The target is a cytochrome b5 heme-binding domain-containing protein from Ostreococcus.

Target sequence: MATRDGDGDAATTFTPATLRALVERSNGALCAFACDGVVFDATLGKDFYGVGGPYAALNGRDATRALATMKINVSDADEALGARGLTEEELKTLGEWRAKFESKYPRLGTFERRGEGN

Starting minibinder: SKEIKKIKKEAKKDYKEGFKEREKAIKKLIKESKGDKEKLKELRKLQKDGRDDREDFYFMLSKARNKSQLNQVLKAKEKADKFLKKKIEEIKNQ

Computed backbone of the complex, before any changes:
Amino acid sequence: MATRDGDGDAATTFTPATLRALVERSNGALCAFACDGVVFDATLGKDFYGVGGPYAALNGRDATRALATMKINVSDADEALGARGLTEEELKTLGEWRAKFESKYPRLGTFERRGEGN
Amino acid sequence: SKEIKKIKKEAKKDYKEGFKEREKAIKKLIKESKGDKEKLKELRKLQKDGRDDREDFYFMLSKARNKSQLNQVLKAKEKADKFLKKKIEEIKNQ
């Protein structure tokens, strides 16, 4: 696993519950979401991801499937599925989103993914 | 697919006009705010946010392949435009 800014934040592993709790505990000071197994610190974009922003629904969530399928909301069912069963085109779209976020935002850590075999 | 291409063309046109209006408003406020470091910092961030939104809009529009995805992109555009315009007004009234 690669880190971006040399302070080692990428070593932390988040689950849906711990990611949500981190964002909620921040009382608006932190915006973060997961994309394709990486948790990004999107606080530089908090006008968009924070309370009242147009993409606030992604904040504190695993946005992988929503981003891959071009949705602006995250349902619990979609969040549970993550990247499972995405088409090749959806996986390509997901990778492009991940690259855009890597160019804009620091990594906070990784996001726990369910394996194929359980 | 002819209908989707037509909607995309009109959406690009509408977005360009709205972006030009936002950029003009922000540039005017920057000019009027010389000497106010905090306000200028907010305005330059808002300008960057608007340009990032344009990049994201064109990316999202290029990836939309059906009406459902296109509607989601247009909904995101409307939300982002309203939000950016609101931020411009808030800074203007500081």
């Amino acid at each position: 696993m690669a880190t971006r800014d040399g302070d080692g934040d990428a070593a932390t592993t988040f689950t849906p519950a711990t990611l949500r709790a981190l964002v909620e505990r921040s009382n608006g000071a932190l915006c973060a979401f997961a994309c394709d197994g990486v948790v990004f610190d999107a606080t530089l974009g908090k006008d968009f991801y924070g309370v009242g922003g147009p993409y606030a629904a992604l904040n504190g969530r695993d946005a992988t499937r929503a981003l891959a399928t071009m949705k602006i909301n995250v349902s619990d069912a979609d969040e549970a599925l993550g990247a499972r069963g995405l088409t090749e085109e959806e996986l390509k779209t997901l990778g492009e989103w991940r690259a855009k976020f890597e160019s804009k935002y620091p990594r906070l850590g990784t996001f726990e993914r369910r394996g194929e075999g359980n | 697919s002819k209908e989707i291409k037509k909607i995309k063309k009109e959406a690009k046109k509408d977005y360009k006009e709205g972006f030009k209006e936002r950029e003009k408003a922000i540039k005017k406020l920057i000019k009027e705010s010389k000497g106010d470091k905090e306000k200028l910092k907010e305005l330059r961030k808002l300008q960057k946010d608007g340009r990032d939104d344009r990049e994201d809009f064109y990316f999202m529009l290029s990836k939309a392949r059906n009406k459902s995805q296109l509607n989601q992109v247009l909904k995101a555009k409307e939300k982002a435009d309203k939000f950016l315009k609101k931020k411009i007004e808030e800074i203007k009234n500081q």

All structures and the effects of all edits are computed predictions, not measurements.

How does predicted affinity change with the binder edits M60F, K75E and F83M?

Prediction: It rises. On binder helix 2, F60 keeps methionine's contacts with target M70 and W97 and also reaches I72. On helix 3, E75 settles against that same isoleucine, while M83 trades target G52 and G53 for F48. The salt bridge to target D47 passes from binder K45 to K87. Fuller hydrophobic packing may explain the gain, and all three edits carry forward.

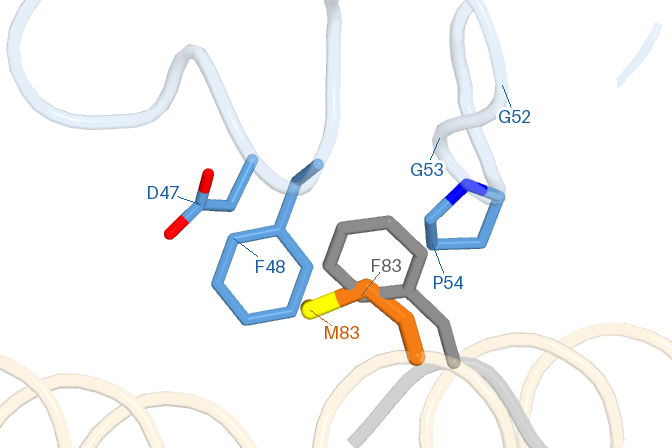
F83M near target D47, F48 and P54, with the old side chain gray, the new one orange and target residues blue. Only one of the repeated predictions is pictured each time, with dashes for its possible hydrogen bonds; the description keeps to bonds found in a majority of the models.

Can I order E55Q, Q72Y and E75Y without worrying about losing binding?

Prediction: No, predicted binding drops sharply. Q55 gives up a salt bridge to target K100, and Y72 lacks glutamine's hydrogen bond to the backbone of target I72. Both tyrosines touch I72, but binder F60 and A76 lose it, suggesting that the rings crowd out existing packing.

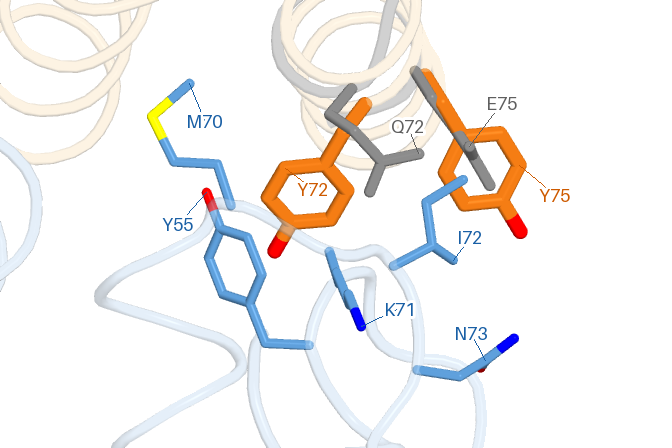
Q72Y and E75Y beside target M70, K71 and I72.

Would the E55Y, F59M, Q72E mutant bind less well than the best design so far?

Prediction: Yes, it is expected to bind less well. Y55 rests against target K100 but cannot pair with its charge, and M59 loses that lysine altogether. E72 keeps the backbone hydrogen bond but leaves target M70. Any of these losses could contribute.

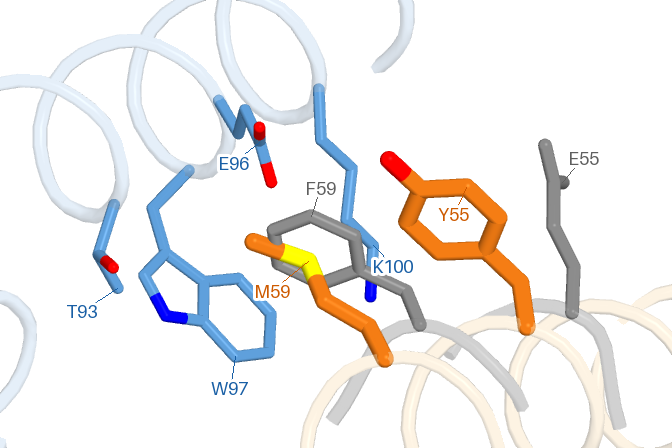
F59M and E55Y near target E96, W97 and K100.

Any binding penalty from F59N and M83H?

Prediction: Yes, a large computed penalty. F59 lies across target E96, W97 and K100, whereas the small, polar N59 only grazes E96. H83 gains a hydrogen bond to the backbone of target D47 but loses F48 and P54, apparently a poor exchange for nonpolar packing.

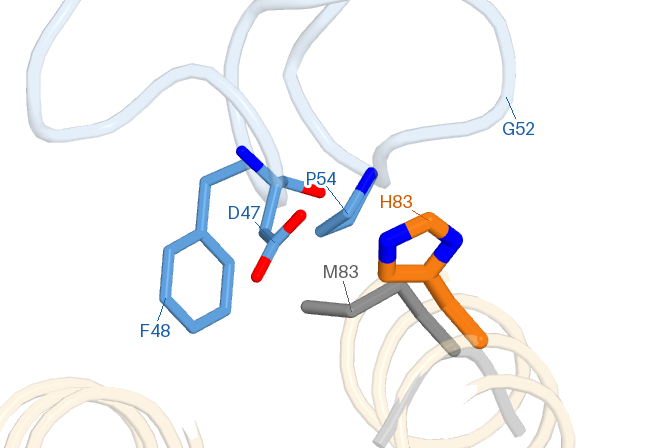
M83H beside target D47, F48 and P54.

Would A76L and M83F strengthen the binder's grip?

Prediction: No, the modelled grip weakens greatly. L76 adds target P54 to alanine's contacts with Y55 and I72, and F83 adds target G53, while binder K87 loses its packing against target D47. The larger side chains may hold helix 3 in a less favorable position.

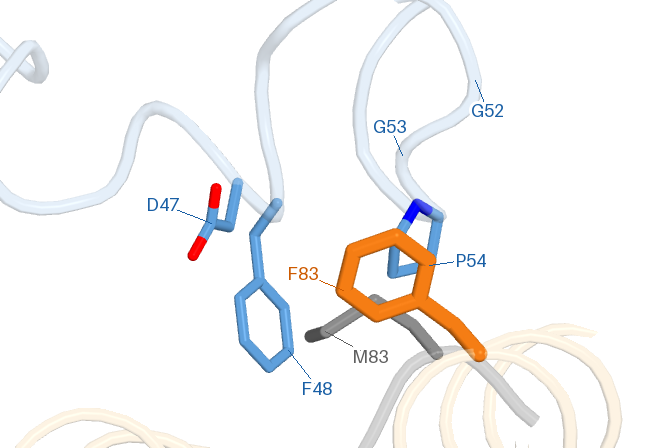
M83F near target D47, F48, G53 and P54.

What happens to predicted affinity with F59D and F60A?

Prediction: It falls. D59 forms a salt bridge with target K100 but leaves E96 and W97. A60 still touches target W97 but no longer reaches M70 or I72. The new charge pair seems unable to make up for two missing rings.

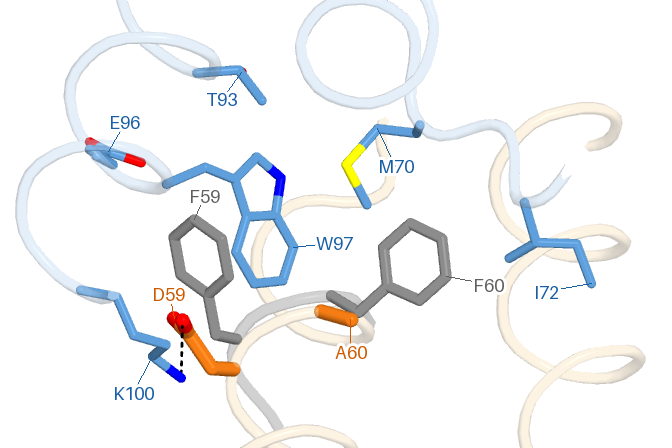
F59D and F60A near target M70, I72, W97 and K100.

Can I order D53L and E55D and expect to keep binding?

Prediction: No, binding is predicted to drop steeply. L53 keeps target F48 and adds Y55, but the shorter D55 on the binder loses target K100. Binder D56 also loses its salt bridge to target K104, so weaker charge pairing may outweigh the added packing.

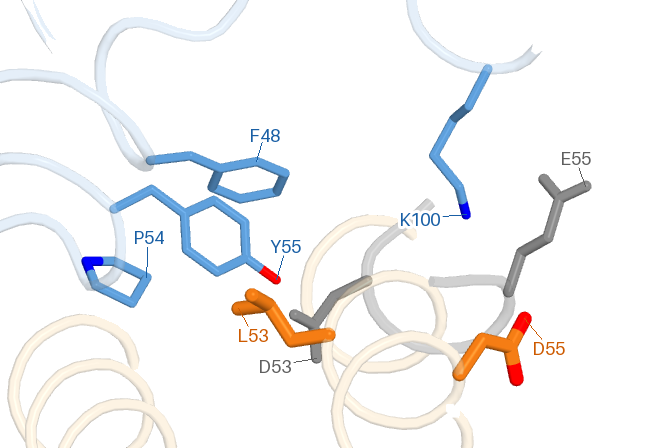
D53L and E55D near target F48, Y55 and K100.

Would the A64I, A80L mutant bind less well than the best design so far?

Prediction: Yes, far less well, as modelled. I64, in a binder loop, finds no lasting partner. L80 presses on target F48 and P54, which alanine only brushes, while binder Q69 loses target M70 and binder Q72 loses target K71. The extra bulk may disturb how helix 3 sits.

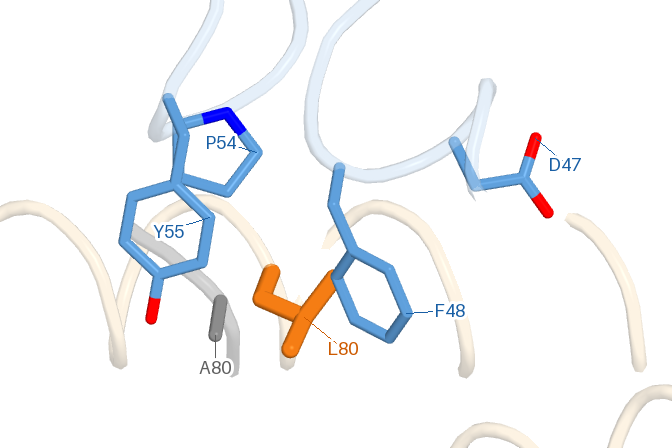
A80L beside target F48 and P54.

Is there a binding penalty from F59L, A76E and K87S?

Prediction: Yes, a heavy one is expected. The edits remove a ring from beside target W97, put a charge where alanine meets target Y55 and I72, and take away the lysine paired with target D47. The binder cannot be placed reliably, so no new contacts explain the result.

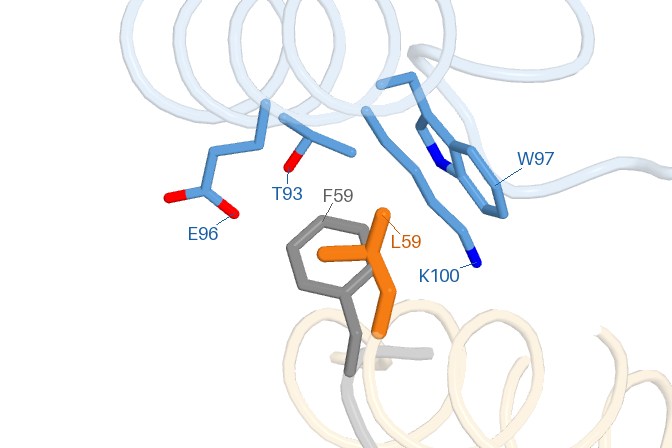
F59L with target E96, W97 and K100.

Would F59E, Q72L and A76H tighten the binder's hold?

Prediction: No, the predicted hold is much weaker, and the binding geometry is again uncertain. Chemically, E59 could repel target E96, L72 has no side-chain group to hydrogen bond with, and H76 may be too large for alanine's place.

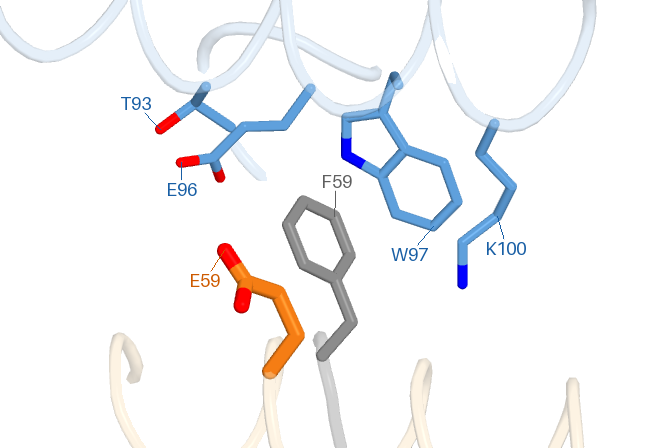
F59E with target E96, W97 and K100.

How does predicted affinity respond to M83S and K87V?

Prediction: It falls a long way. The modelled arrangement is too doubtful to read contacts from. Serine is probably too short to replace methionine against target F48 and P54, and valine cannot form a salt bridge with target D47.

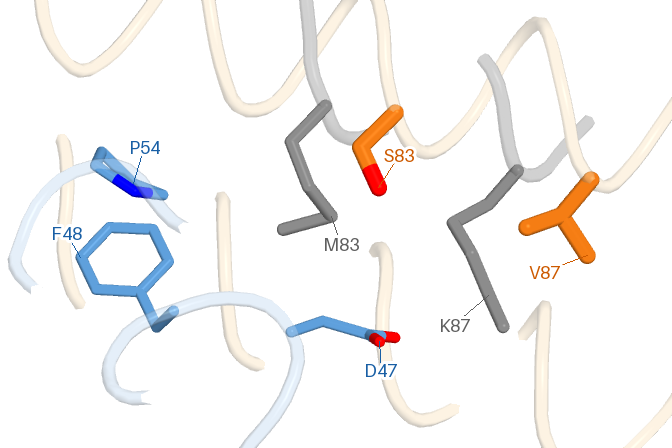
M83S and K87V with target D47, F48 and P54.

Could I order M83P and K87Q without risking binding?

Prediction: No, expect a severe loss. Neither new residue stays in contact with the target, and proline may distort helix 3. The binder shifts, so that target F48 meets binder D56 and F60 in place of D49 and D53.

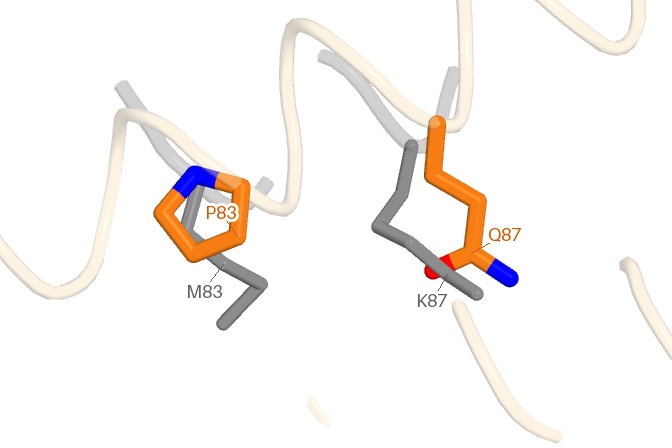
M83P and K87Q, with the old binder laid onto the new pose and no target residue close enough to draw.

Would the D53V, Q72M, K87R mutant bind less well than the best design so far?

Prediction: Yes, computed binding is far weaker. V53 still meets target F48, and R87 preserves the salt bridge to target D47. M72 loses target M70 and the hydrogen bond to the I72 backbone, a plausible cause, though this edit is not tested alone.

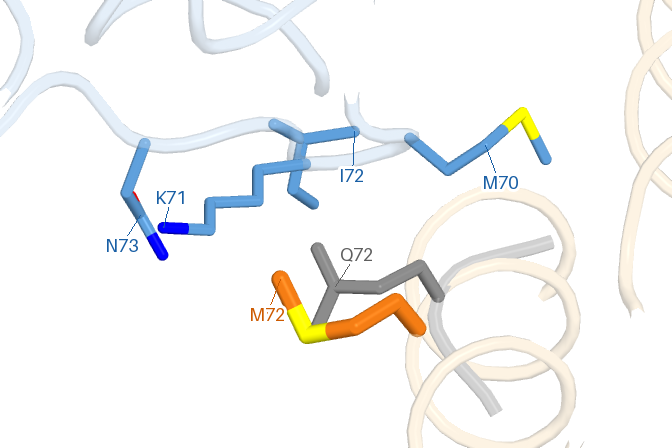
Q72M beside target M70, K71 and I72.

Any cost to binding from K45R and K63L?

Prediction: None; they bring a predicted bonus. On helix 2, R45 exchanges a hydrogen bond to the backbone of target L44 for a salt bridge with D47. L63 gives up lysine's salt bridge to target E96 and its contact with T93, and lies against M70, E96 and W97. Leucine plausibly suits this largely nonpolar patch, though either edit could supply the gain. Both carry forward.

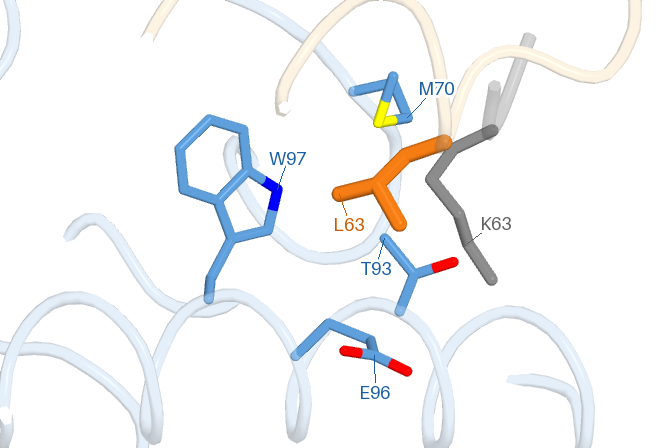
K63L among target M70, T93, E96 and W97.

Would D53E and Q69H strengthen the grip on the target?

Prediction: No, predicted binding stays roughly where it was. E53 still touches target F48, and H69 still touches target M70, so each seems to fill its predecessor's role. Neither edit is kept.

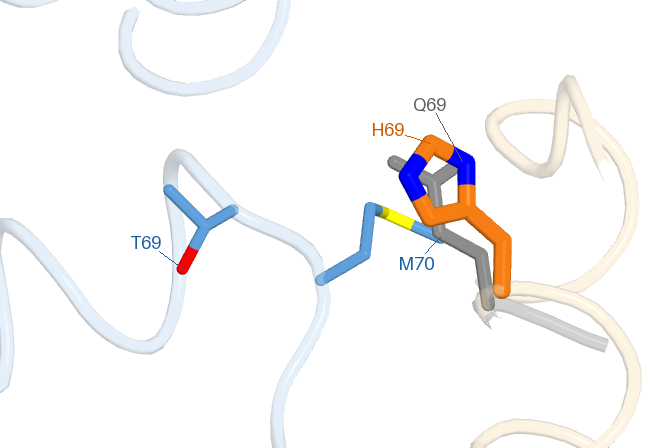
Q69H beside target T69 and M70.

What change in predicted affinity follows K6R and E55D?

Prediction: It holds about steady, and neither edit is kept. Binder position 6, on helix 1, has no lasting target contact. In the best design so far, E55 only skims target K100, as does D55. This tolerance points toward D53L in the earlier loss with E55D, although E55 then had a salt bridge to lose.

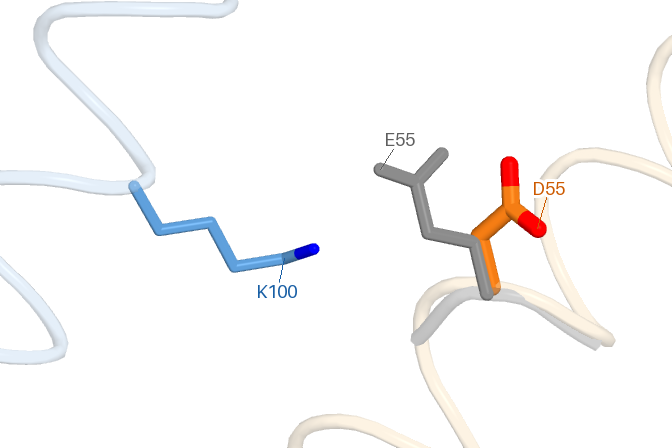
E55D near target K100.

Can I order F59G and A80F with no fear of losing binding?

Prediction: No, modelled binding drops sharply. G59 has no side chain to cover target E96, W97 and K100, and may loosen helix 2. F80 adds target F48, but binder F60 loses target I72, and binder L63 loses target W97. The disruption appears to spread beyond the edited sites.

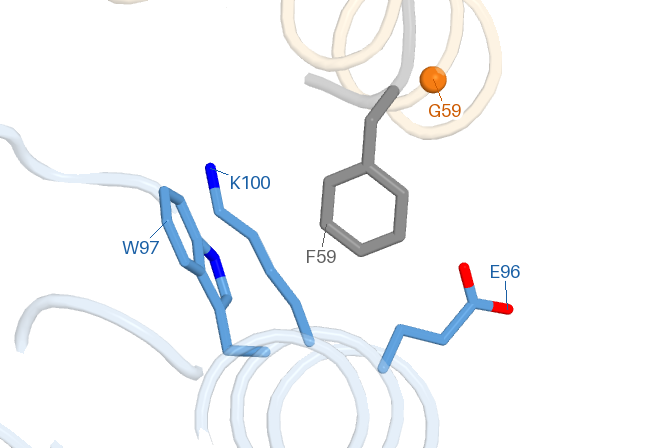
F59G beside target E96, W97 and K100.

Would the F59V, L63A, K87Q mutant bind less well than the best design so far?

Prediction: Yes, it is expected to bind much less well. V59 scarcely reaches target E96, A63 retains only target M70, and Q87 loses the salt bridge to target D47. Thinner packing and lost charge pairing probably combine.

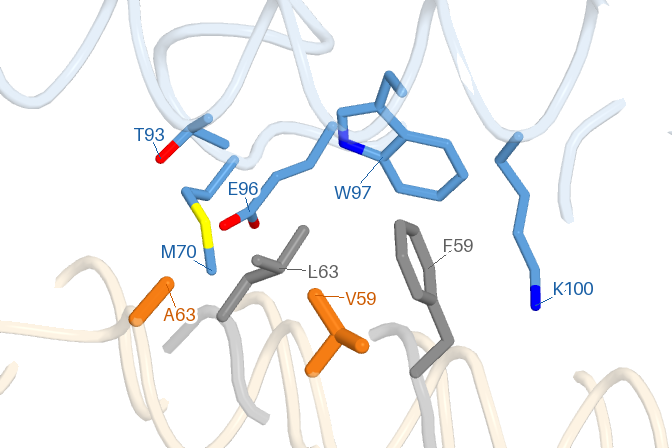
L63A and F59V near target M70, E96 and W97.

The best design overall carries K45R, M60F, K63L, K75E and F83M. It is predicted to bind far better than the start, with a confidently modelled interface.

Final sequence: SKEIKKIKKEAKKDYKEGFKEREKAIKKLIKESKGDKEKLKELRRLQKDGRDDREDFYFFLSLARNKSQLNQVLEAKEKADKMLKKKIEEIKNQ

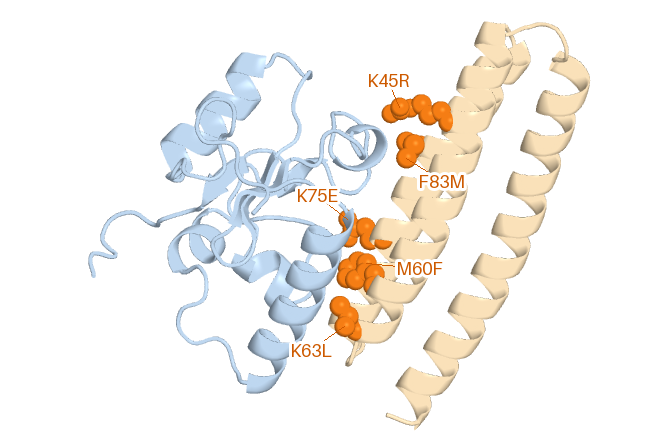
The whole final complex, with the target pale blue, the binder pale orange and side chains that differ from the start as orange spheres.

The predictions favor a binder that covers target M70, I72 and W97 with large nonpolar side chains from helix 2: F59, F60 and L63. Every mutant replacing F59 fares worse, though each also carries other edits. On helix 3, they favor methionine at 83 against target F48, glutamine at 72 for its hydrogen bond to the target backbone, and small alanines at 76 and 80.

Around this core, the favored design matches charges, with binder R45 and K87 pairing with target D47, and binder D56 with target K100 and K104. Mild swaps such as D53E and Q69H appear tolerated. The predictions argue against shrinking the nonpolar core, adding bulk at binder positions 76 or 80, placing a polar residue or proline at 83, and removing the positive charge at 87.